Target, DUF2383 domain-containing protein from Halomonas: MTAPLFALPRCDSDTLPQSQLLRLYQHELHELGRYRKLALGFLPGRQDISLVMALFGIECEERLDTLRHLLSQMMPHAERKIFTRQRAVGPMDTFPSQFFVNEDEGVRRLLTQALLDTQASFRFYEDQLRFCCTNEIRKSLHRFIEQNRVAQRIKEELLA

Starting minibinder: MEYLEKRKEKFKNDPPFKKLVKLIIKKADSSGPASEETIMKVLYLVFKNSEDLFAFLDPLLNA

Predicted structure:
């Protein structure tokens, strides 16, 4: 009685390792854009914070390199698409309004938002652990989470 | 440190990069005390290459 129930398994793109890696990649591109905006926005008034944000951006680029490497092992053709589409995730916002931040309240507002984004990123990585299809992705997620936890502590210190 | 030296080499004679530095210095003139050297250091850390810089810079210049 099982033959009439032939429903071909649908390829659930959310559960495939390559789909997970692509979601992670897009997340890191978005995070990189946020840190770049912060680094430039703090640059003239709070260069100490600006440098910290730039270094978080470097960490994003390292995570992107990790994800690119994993994608190349699983989906060589997808890696080519990602390289040609990297500019599509570029800066999110225009700079002219509130381009530079030099007032204490503005600094605290942007740091608070950056902290909230870090917390959202932490929850995103934890949710991705529920989809872990390979040990390599799991290991990478744990590294990303630890980097994110350190970034959270640093932002909390800057706000104190 | 490795990232900074790699980035500096990629931007050594890069007219779009120099244009961004001048734009940021000009816009920062009334905003704070950052030196040109500090601005260049941050920009070297932020941008991977000239294409990356141009993609980011284009919306800023047209705003």
């Amino acid at each position: 009685m099982t033959a009439p129930l032939f429903a071909l398994p649908r390829c659930d793109s959310d559960t495939l390792p390559q789909s997970q890696l692509l979601r992670l990649y897009q997340h890191e591109l978005h995070e990189l854009g946020r840190y770049r905006k912060l680094a430039l926005g703090f640059l003239p008034g709070r260069q100490d914070i600006s440098l910290v944000m730039a270094l978080f951006g470097i960490e994003c680029e390292e995570r992107l390199d990790t994800l690119r490497h994993l994608l190349s092992q699983m989906m060589p053709h997808a890696e080519r698409k990602i390289f040609t589409r990297q500019r599509a995730v570029g800066p999110m916002d225009t700079f002219p309004s509130q381009f530079f931040v030099n007032e204490d309240e503005g600094v605290r507002r942007l740091l608070t938002q950056a902290l909230l984004d870090t917390q959202a990123s932490f929850r995103f990585y934890e949710d991705q652990l529920r989809f872990c299809c390979t040990n390599e992705i799991r290991k990478s997620l744990h590294r990303f989470i630890e980097q994110n936890r350190v970034a959270q502590r640093i932002k909390e210190e800057l706000l104190a | 440190m490795e990232y900074l030296e790699k980035r500096k080499e990629k931007f050594k004679n890069d007219p779009p990069f120099k244009k961004l530095v001048k734009l940021i210095i000009k816009k920062a003139d009334s905003s704070g005390p950052a030196s040109e050297e500090t601005i260049m250091k941050v920009l070297y850390l932020v941008f991977k290459n000239s294409e990356d810089l141009f993609a980011f810079l284009d919306p800023l210049l047209n705003a």

All structures and binding effects described here were predicted by computation, and none was measured.

## Mutant 1: Phe47Glu+Ala63Trp

Phe47Glu+Ala63Trp altered two binder loop residues: Phe47, which grazed target Arg36 and Leu40, and Ala63, which had no consistent partner. The predicted binding outlook was negative relative to the starting design, which served as the first reference. The mutant could not be placed reliably on the target, and the effects of the two mutations could not be separated.

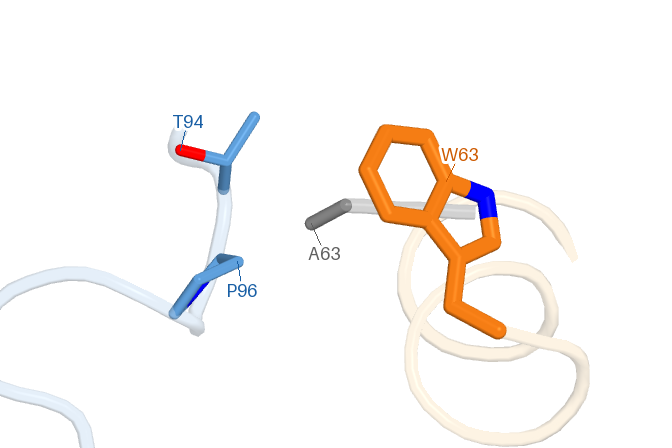
Ala63Trp is superimposed on the earlier pose near target Thr94 and Pro96, with the old side chain gray, the new one orange and target residues blue. These views use one predicted model apiece and draw its polar contacts as dashes; the text counts only contacts that most of the models share.

## Mutant 2: Val42Ala+Leu45Lys

Val42Ala+Leu45Lys changed binder helix 3, where Val42 rested against target Leu43 and Leu45 brushed target Leu51, Ala54 and Ile58. In short, weaker binding than the reference was predicted. No dependable bound arrangement emerged. Trimming a nonpolar contact, placing a charge beside a hydrophobic patch, or both may have been responsible.

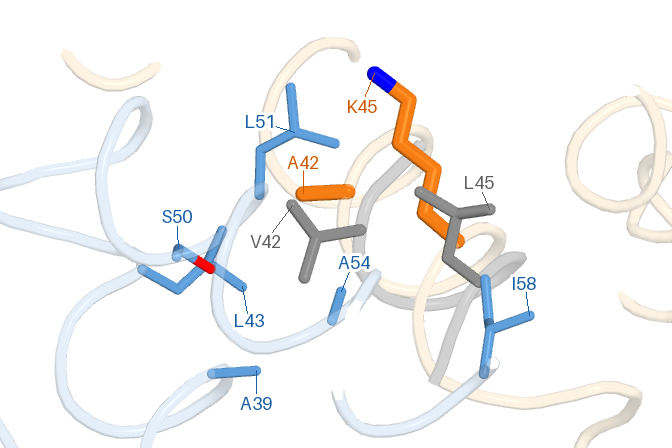
Val42Ala+Leu45Lys is shown with target Ala39, Leu43, Ser50, Leu51, Ala54 and Ile58.

## Mutant 3: Phe47Asp

Phe47Asp alone replaced the binder ring lying at the edge of target Arg36 and Leu40. The mutation was predicted to leave the binder less able to bind, and its position on the target became uncertain. Although aspartate can pair with arginine, this result and the earlier glutamate mutant suggested that the site suited phenylalanine better than an acid.

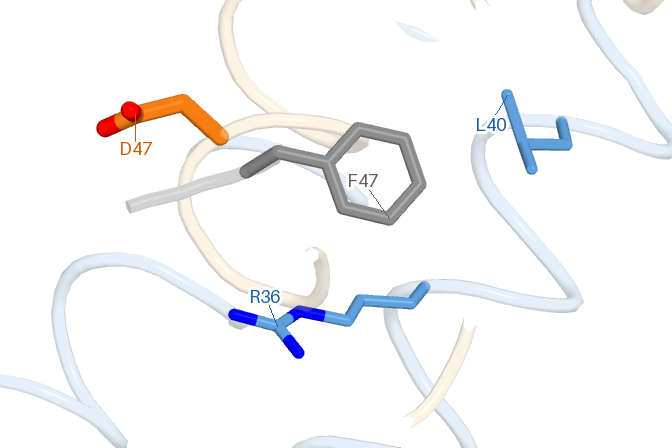
Phe47Asp is overlaid on the earlier pose beside target Arg36 and Leu40.

## Mutant 4: Ile39Val

Ile39Val shortened a binder helix 3 side chain that leaned on target Leu43. Predicted binding held, and the reference was retained. Valine kept that contact, although binder Ala34 lost its backbone hydrogen bond to target Pro44. The smaller branched side chain apparently covered this nonpolar spot adequately.

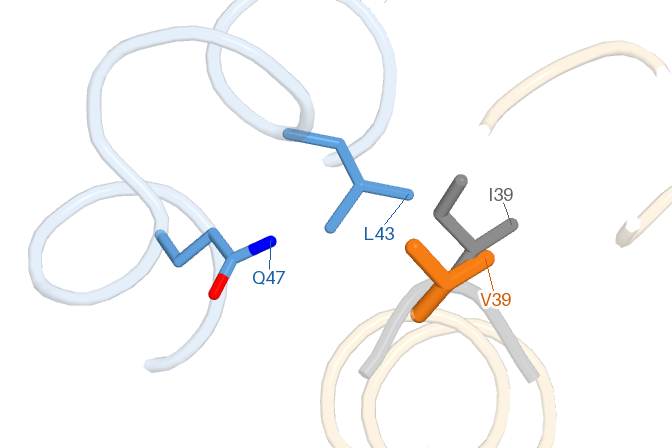
Ile39Val is shown with target Leu43 and Gln47.

## Mutant 5: Lys27Ile+Leu45Ala

Lys27Ile+Leu45Ala replaced a binder helix 2 lysine lying against target Phe100 and the helix 3 leucine that skimmed target Leu51, Ala54 and Ile58. In silico, affinity improved greatly, and this mutant became the reference.

Ile27 contacted target Pro44 as well as Phe100, while Ala45 settled against target Ala54 and Ile58. The binder shifted: its Tyr3 met target Glu61 and hydrogen-bonded to Asp65, and its Arg7 approached the like-charged target Arg36. Binder Ser31 lost its hydrogen bond to target Asn102, and binder Ala34 left target Pro44. Isoleucine plausibly suited the nonpolar rings, and alanine may have let helix 3 sit closer, but neither was tested alone.

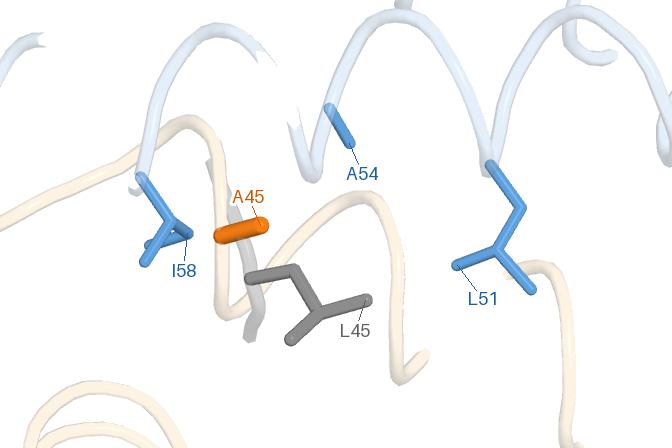
Leu45Ala is shown with target Leu51, Ala54 and Ile58.

## Mutant 6: Pro59Phe

Pro59Phe replaced a proline in binder helix 4 that made no sustained target contact. The mutant was classed as affinity-enhancing in the prediction and became the reference. Phe59 lay against target Phe95 and Phe99. Binder Ile39, Phe56 and Leu60 gained contacts with target Gln47, Phe95 and Phe100, respectively, while Leu60 left target Pro96. The new ring probably buried more of this aromatic loop, and removing proline may also have steadied the helix.

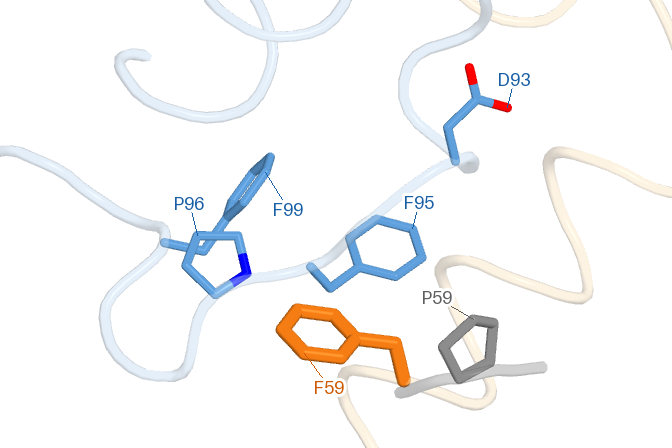
Pro59Phe is shown with target Asp93, Phe95, Pro96 and Phe99.

## Mutant 7: Val46Asp

Val46Asp changed a binder helix 3 residue that nestled against target Arg36 and Leu40 and made a backbone hydrogen bond with that arginine. The predicted binding outlook was strongly negative. No reliable complex was obtained. Burying a carboxylate beside leucine probably cost more than any attraction to arginine could repay.

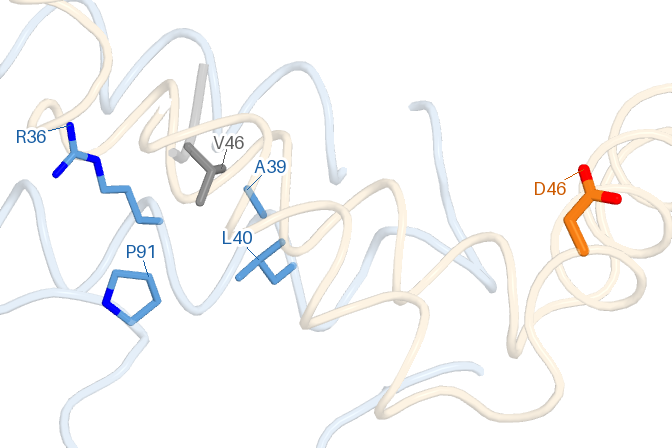
Val46Asp is overlaid on the earlier pose with target Arg36, Ala39, Leu40 and Pro91.

## Mutant 8: Lys48Asp

Lys48Asp reversed the charge of a binder loop residue that, in the reference, only brushed target Arg36. In brief, better binding was predicted, and the mutation was carried forward. Asp48 formed a salt bridge with Arg36, although it also lay near the acidic target Glu61, and binder Phe56 lost contact with target Phe95. Exchanging a like charge for an opposite one beside the arginine apparently outweighed these costs.

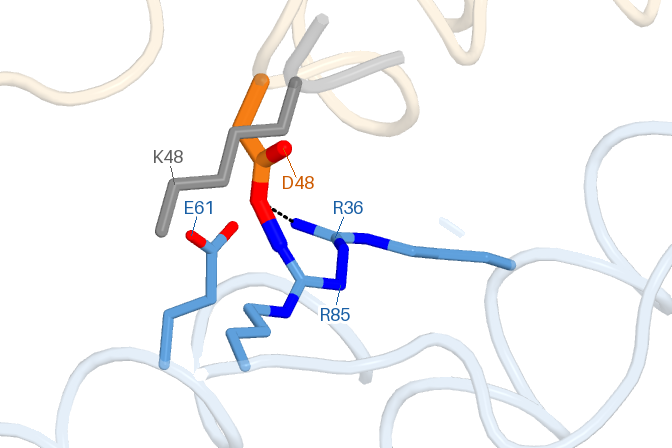
Lys48Asp is shown with target Arg36, Glu61 and Arg85.

## Mutant 9: Asp48Asn+Leu60Phe

Asp48Asn+Leu60Phe neutralized the binder aspartate paired with target Arg36 and enlarged a helix 4 residue touching target Phe100. The mutant was expected to bind less well than the reference. Asn48 only grazed target Arg36 and Glu61, while Phe60 stayed on Phe100. Binder Phe47 reached target Pro91, and binder Asp52 paired with target Arg87. Loss of the Arg36 salt bridge was a likely cause, though a contribution from Phe60 could not be excluded.

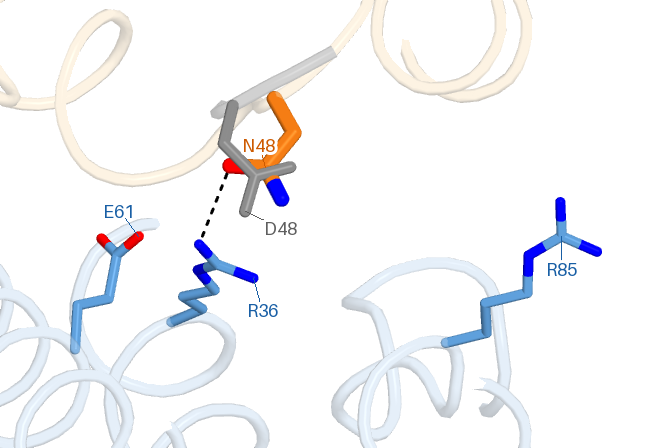
Asp48Asn is shown with target Arg36, Glu61 and Arg85.

## Mutant 10: Leu43Ile

Leu43Ile moved the branch point of a binder helix 3 side chain that contacted the target's own Leu43. Modelled binding worsened. Ile43 scarcely reached target Leu40 and Leu43. Binder Tyr3 met target Leu55 but lost Glu61, Glu62 and its hydrogen bond to Asp65, while binder Ala55 and Phe59 gained target Met92 and Phe100, respectively. Branching nearer the backbone may have loosened the local fit and disturbed the seating of helix 1.

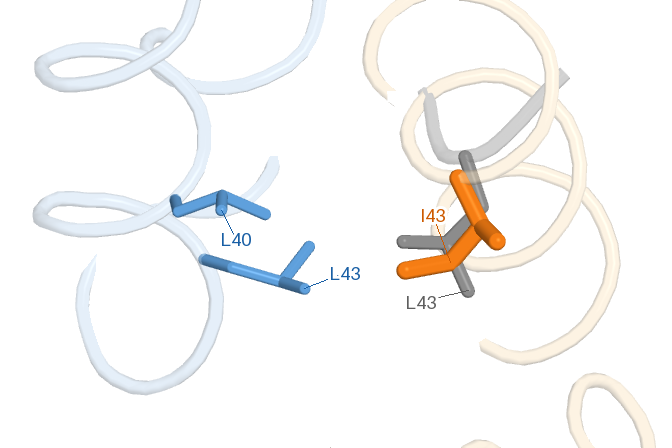
Binder Leu43Ile is shown with target Leu40 and Leu43.

## Mutant 11: Arg7Tyr+Ser35Tyr

Arg7Tyr+Ser35Tyr replaced a binder helix 1 arginine, salt-bridged to target Glu61 and near target Arg36, and a helix 3 serine hydrogen-bonded to target Gln47. Computed affinity declined sharply relative to the reference.

Tyr7 lay against target Met92, while Tyr35 contacted Gln47 and hydrogen-bonded to the backbone of target Leu43. The binder moved, bringing its Pro16, Phe17 and Leu20 onto target Ser97, Met92 and Pro44, and taking its Tyr3 off target Ile58, Glu61 and Glu62. The missing salt bridge or the added bulk could have displaced helix 1.

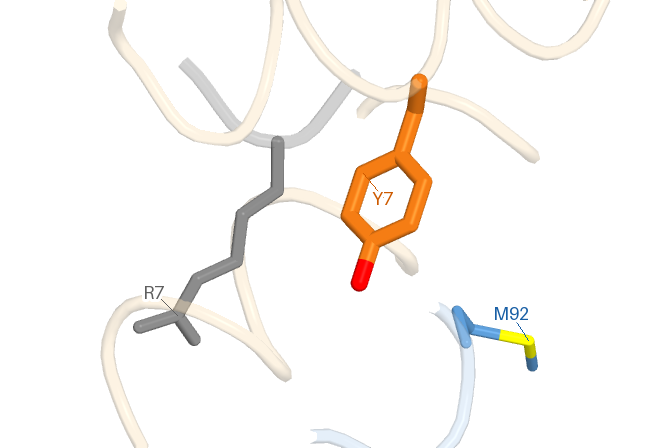
Arg7Tyr is shown with target Met92, the old binder being overlaid on the new pose.

## Mutant 12: Asp14Glu

Asp14Glu lengthened a binder loop residue that had no lasting contact with the target. The prediction classed it as affinity-preserving, and it was not adopted. Glu14 likewise found no partner, consistent with a conservative change away from the interface.

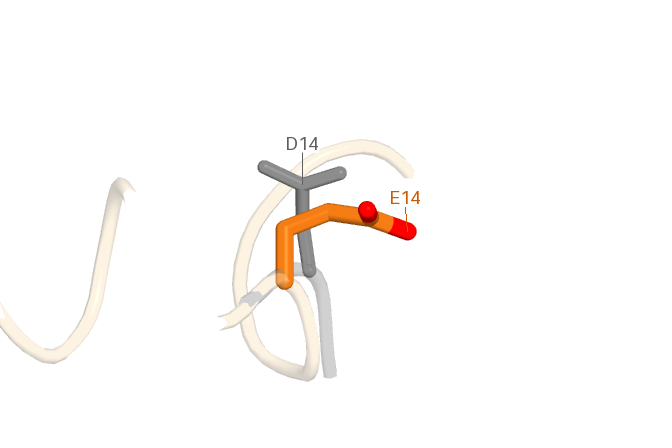
Asp14Glu is shown with no target residue near enough to draw.

## Mutant 13: Ala28Val+Phe47Trp

Ala28Val+Phe47Trp enlarged binder Ala28 in helix 2, which touched target Pro44, and loop residue Phe47, which by now rested on target Leu40. The computed binding outlook was strongly negative. Val28 stayed on Pro44, but Trp47 made no persistent contact. Binder Lys41 left target Leu51, and binder Asp48 was no longer near target Glu61. The indole may have been too large for its site, although valine could also have contributed.

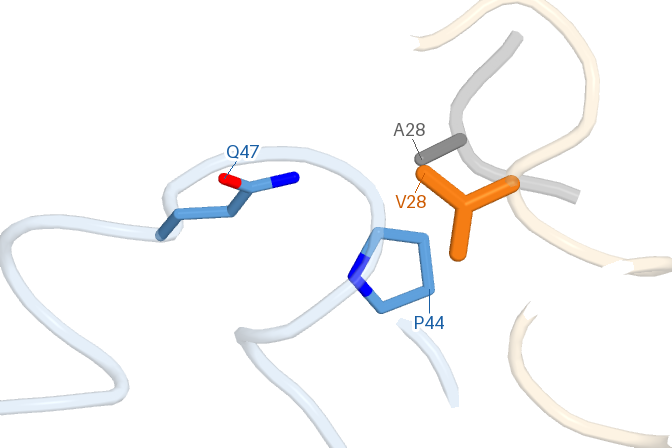
Ala28Val is shown with target Pro44 and Gln47.

## Mutant 14: Phe56Asp

Phe56Asp removed a binder helix 4 ring seated among target Leu40, Phe99 and Phe100. Put briefly, the prediction was for weaker binding. Asp56 instead formed a salt bridge with target Arg87 and touched Val89, while binder Leu60 reached target Leu40. The ion pair apparently could not replace the hydrophobic burial that the ring had provided.

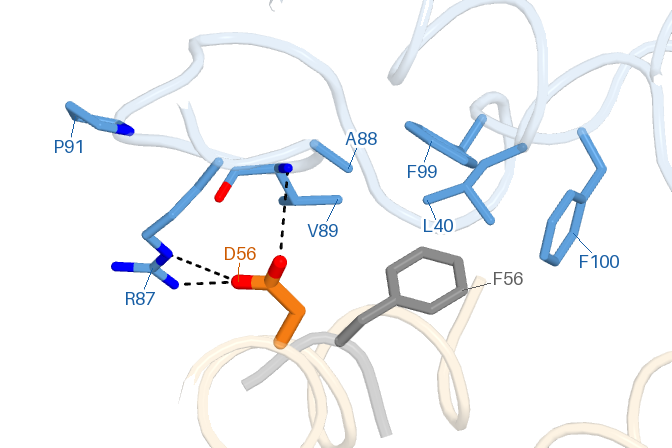
Phe56Asp is shown with target residues including Leu40, Arg87, Val89, Phe99 and Phe100.

## Mutant 15: Ala28Gln+Ala55Met

Ala28Gln+Ala55Met extended two binder alanines, the first against target Pro44 and the second, in helix 4, without a regular partner. The pair was predicted to leave the binder less able to bind. Gln28 kept the Pro44 contact and hydrogen-bonded to its backbone, Met55 reached target Met92, and binder Asp52 paired with target Arg87. Binder Lys41 lost target Leu51. These changes, mostly gains, did not readily explain the decline.

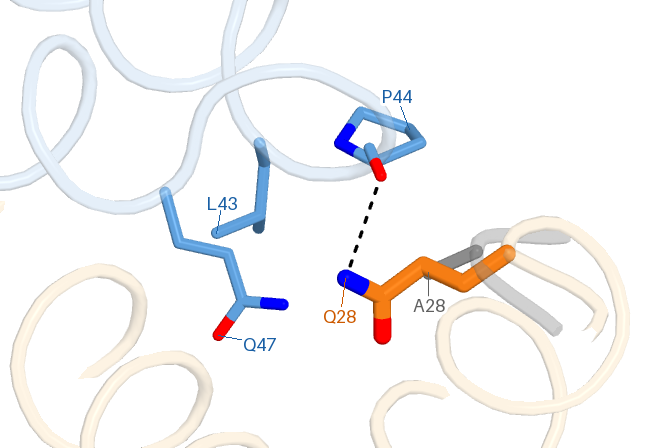
Ala28Gln is shown with target Leu43, Pro44 and Gln47.

## Mutant 16: Ala45Phe+Val46Ser

Ala45Phe+Val46Ser altered neighbors in binder helix 3. Ala45 had contacted target Ala54 and Ile58, and Val46 had contacted target Arg36 and Leu40. Predicted binding worsened. Phe45 retained Ile58 and took over the backbone hydrogen bond with Arg36 from position 46, while Ser46 retained only Leu40. Binder Ile24 gained target Pro44, and binder Lys41 lost target Leu51. Crowding at position 45 or reduced nonpolar surface at 46 may have impaired the fit.

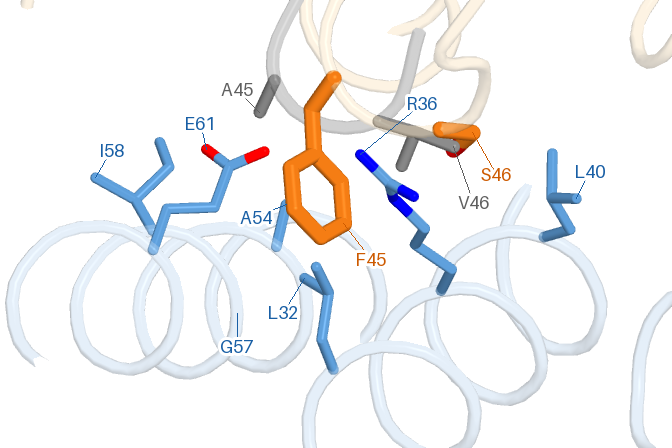
Ala45Phe+Val46Ser is shown with target residues including Arg36, Leu40, Ala54 and Ile58.

## Mutant 17: Ile39Leu+Ala45Gly

Ile39Leu+Ala45Gly reshaped binder Ile39, which lay against target Leu43 and Gln47, and removed the Ala45 methyl group facing target Ala54 and Ile58. In silico, affinity fell far below that of the reference. The bound geometry was too uncertain to assign contacts. Glycine could have left a cavity and weakened helix 3, but its effect was not separated from that of leucine.

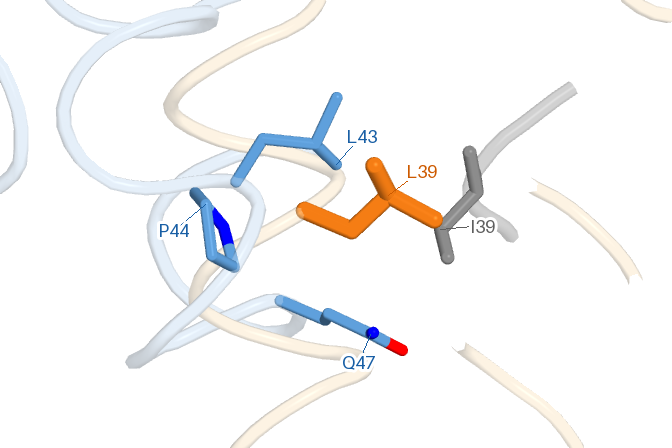
Ile39Leu is overlaid on the earlier pose with target Leu43, Pro44 and Gln47.

## Mutant 18: Arg7Leu

Arg7Leu removed the binder helix 1 charge that paired with target Glu61 and lay near target Arg36. The mutant was predicted to be strongly affinity-lowering. Leu7 found no stable partner, and binder Tyr3 lost target Ile58, Glu62 and its hydrogen bond to Asp65, although binder Ile24 gained target Pro44. Together with the tyrosine mutant at position 7, this suggested that the salt bridge held helix 1 in place.

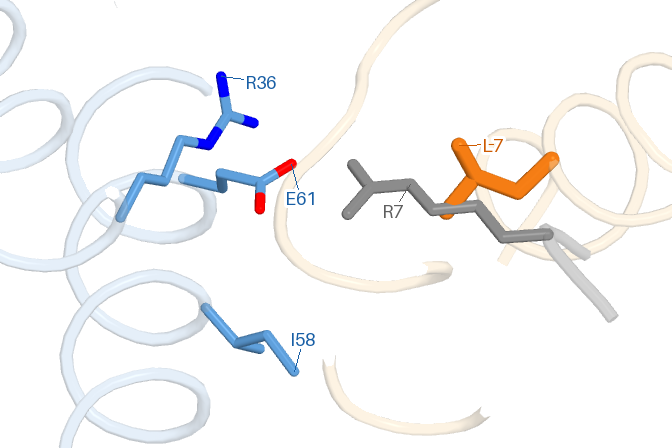
Arg7Leu is shown with target Arg36, Ile58 and Glu61.

## Final design and target preferences

The best design carried Lys27Ile+Leu45Ala+Lys48Asp+Pro59Phe. It was predicted to bind far better than the starting design, and its interface was modelled with confidence.

Final sequence: MEYLEKRKEKFKNDPPFKKLVKLIIKIADSSGPASEETIMKVLYAVFDNSEDLFAFLDFLLNA

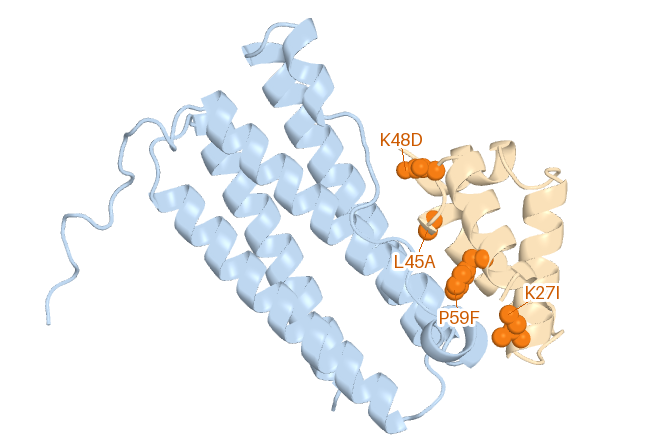
The whole final complex is shown with the target pale blue, the binder pale orange and side chains that differ from the start as orange spheres.

The predictions favored a closely fitted, nonpolar face on binder helix 3. Ile39, Val42, Leu43, Ala45 and Val46, with the adjoining Phe47, covered the target helices around Leu40, Leu43, Ala54 and Ile58. Valine was tolerated at position 39. Alanine at 45 and isoleucine at 27, the latter against target Pro44 and Phe100, were favored as a pair. Phenylalanines at binder positions 56 and 59 suited the target loop bearing Phe95, Phe99 and Phe100.

Around this core, the predictions favored complementary charges: binder Asp48 opposite target Arg36, and binder Arg7 opposite target Glu61, which appeared to keep binder Tyr3 engaged. They disfavored acids at binder positions 46, 47 and 56, isoleucine at 43 and loss of Arg7. Larger residues at 28, 45 and 47, and glycine at 45, also accompanied weaker predicted binding, though only in double mutants. Added hydrogen bonds or salt bridges did not rescue mutants that gave up established hydrophobic contacts.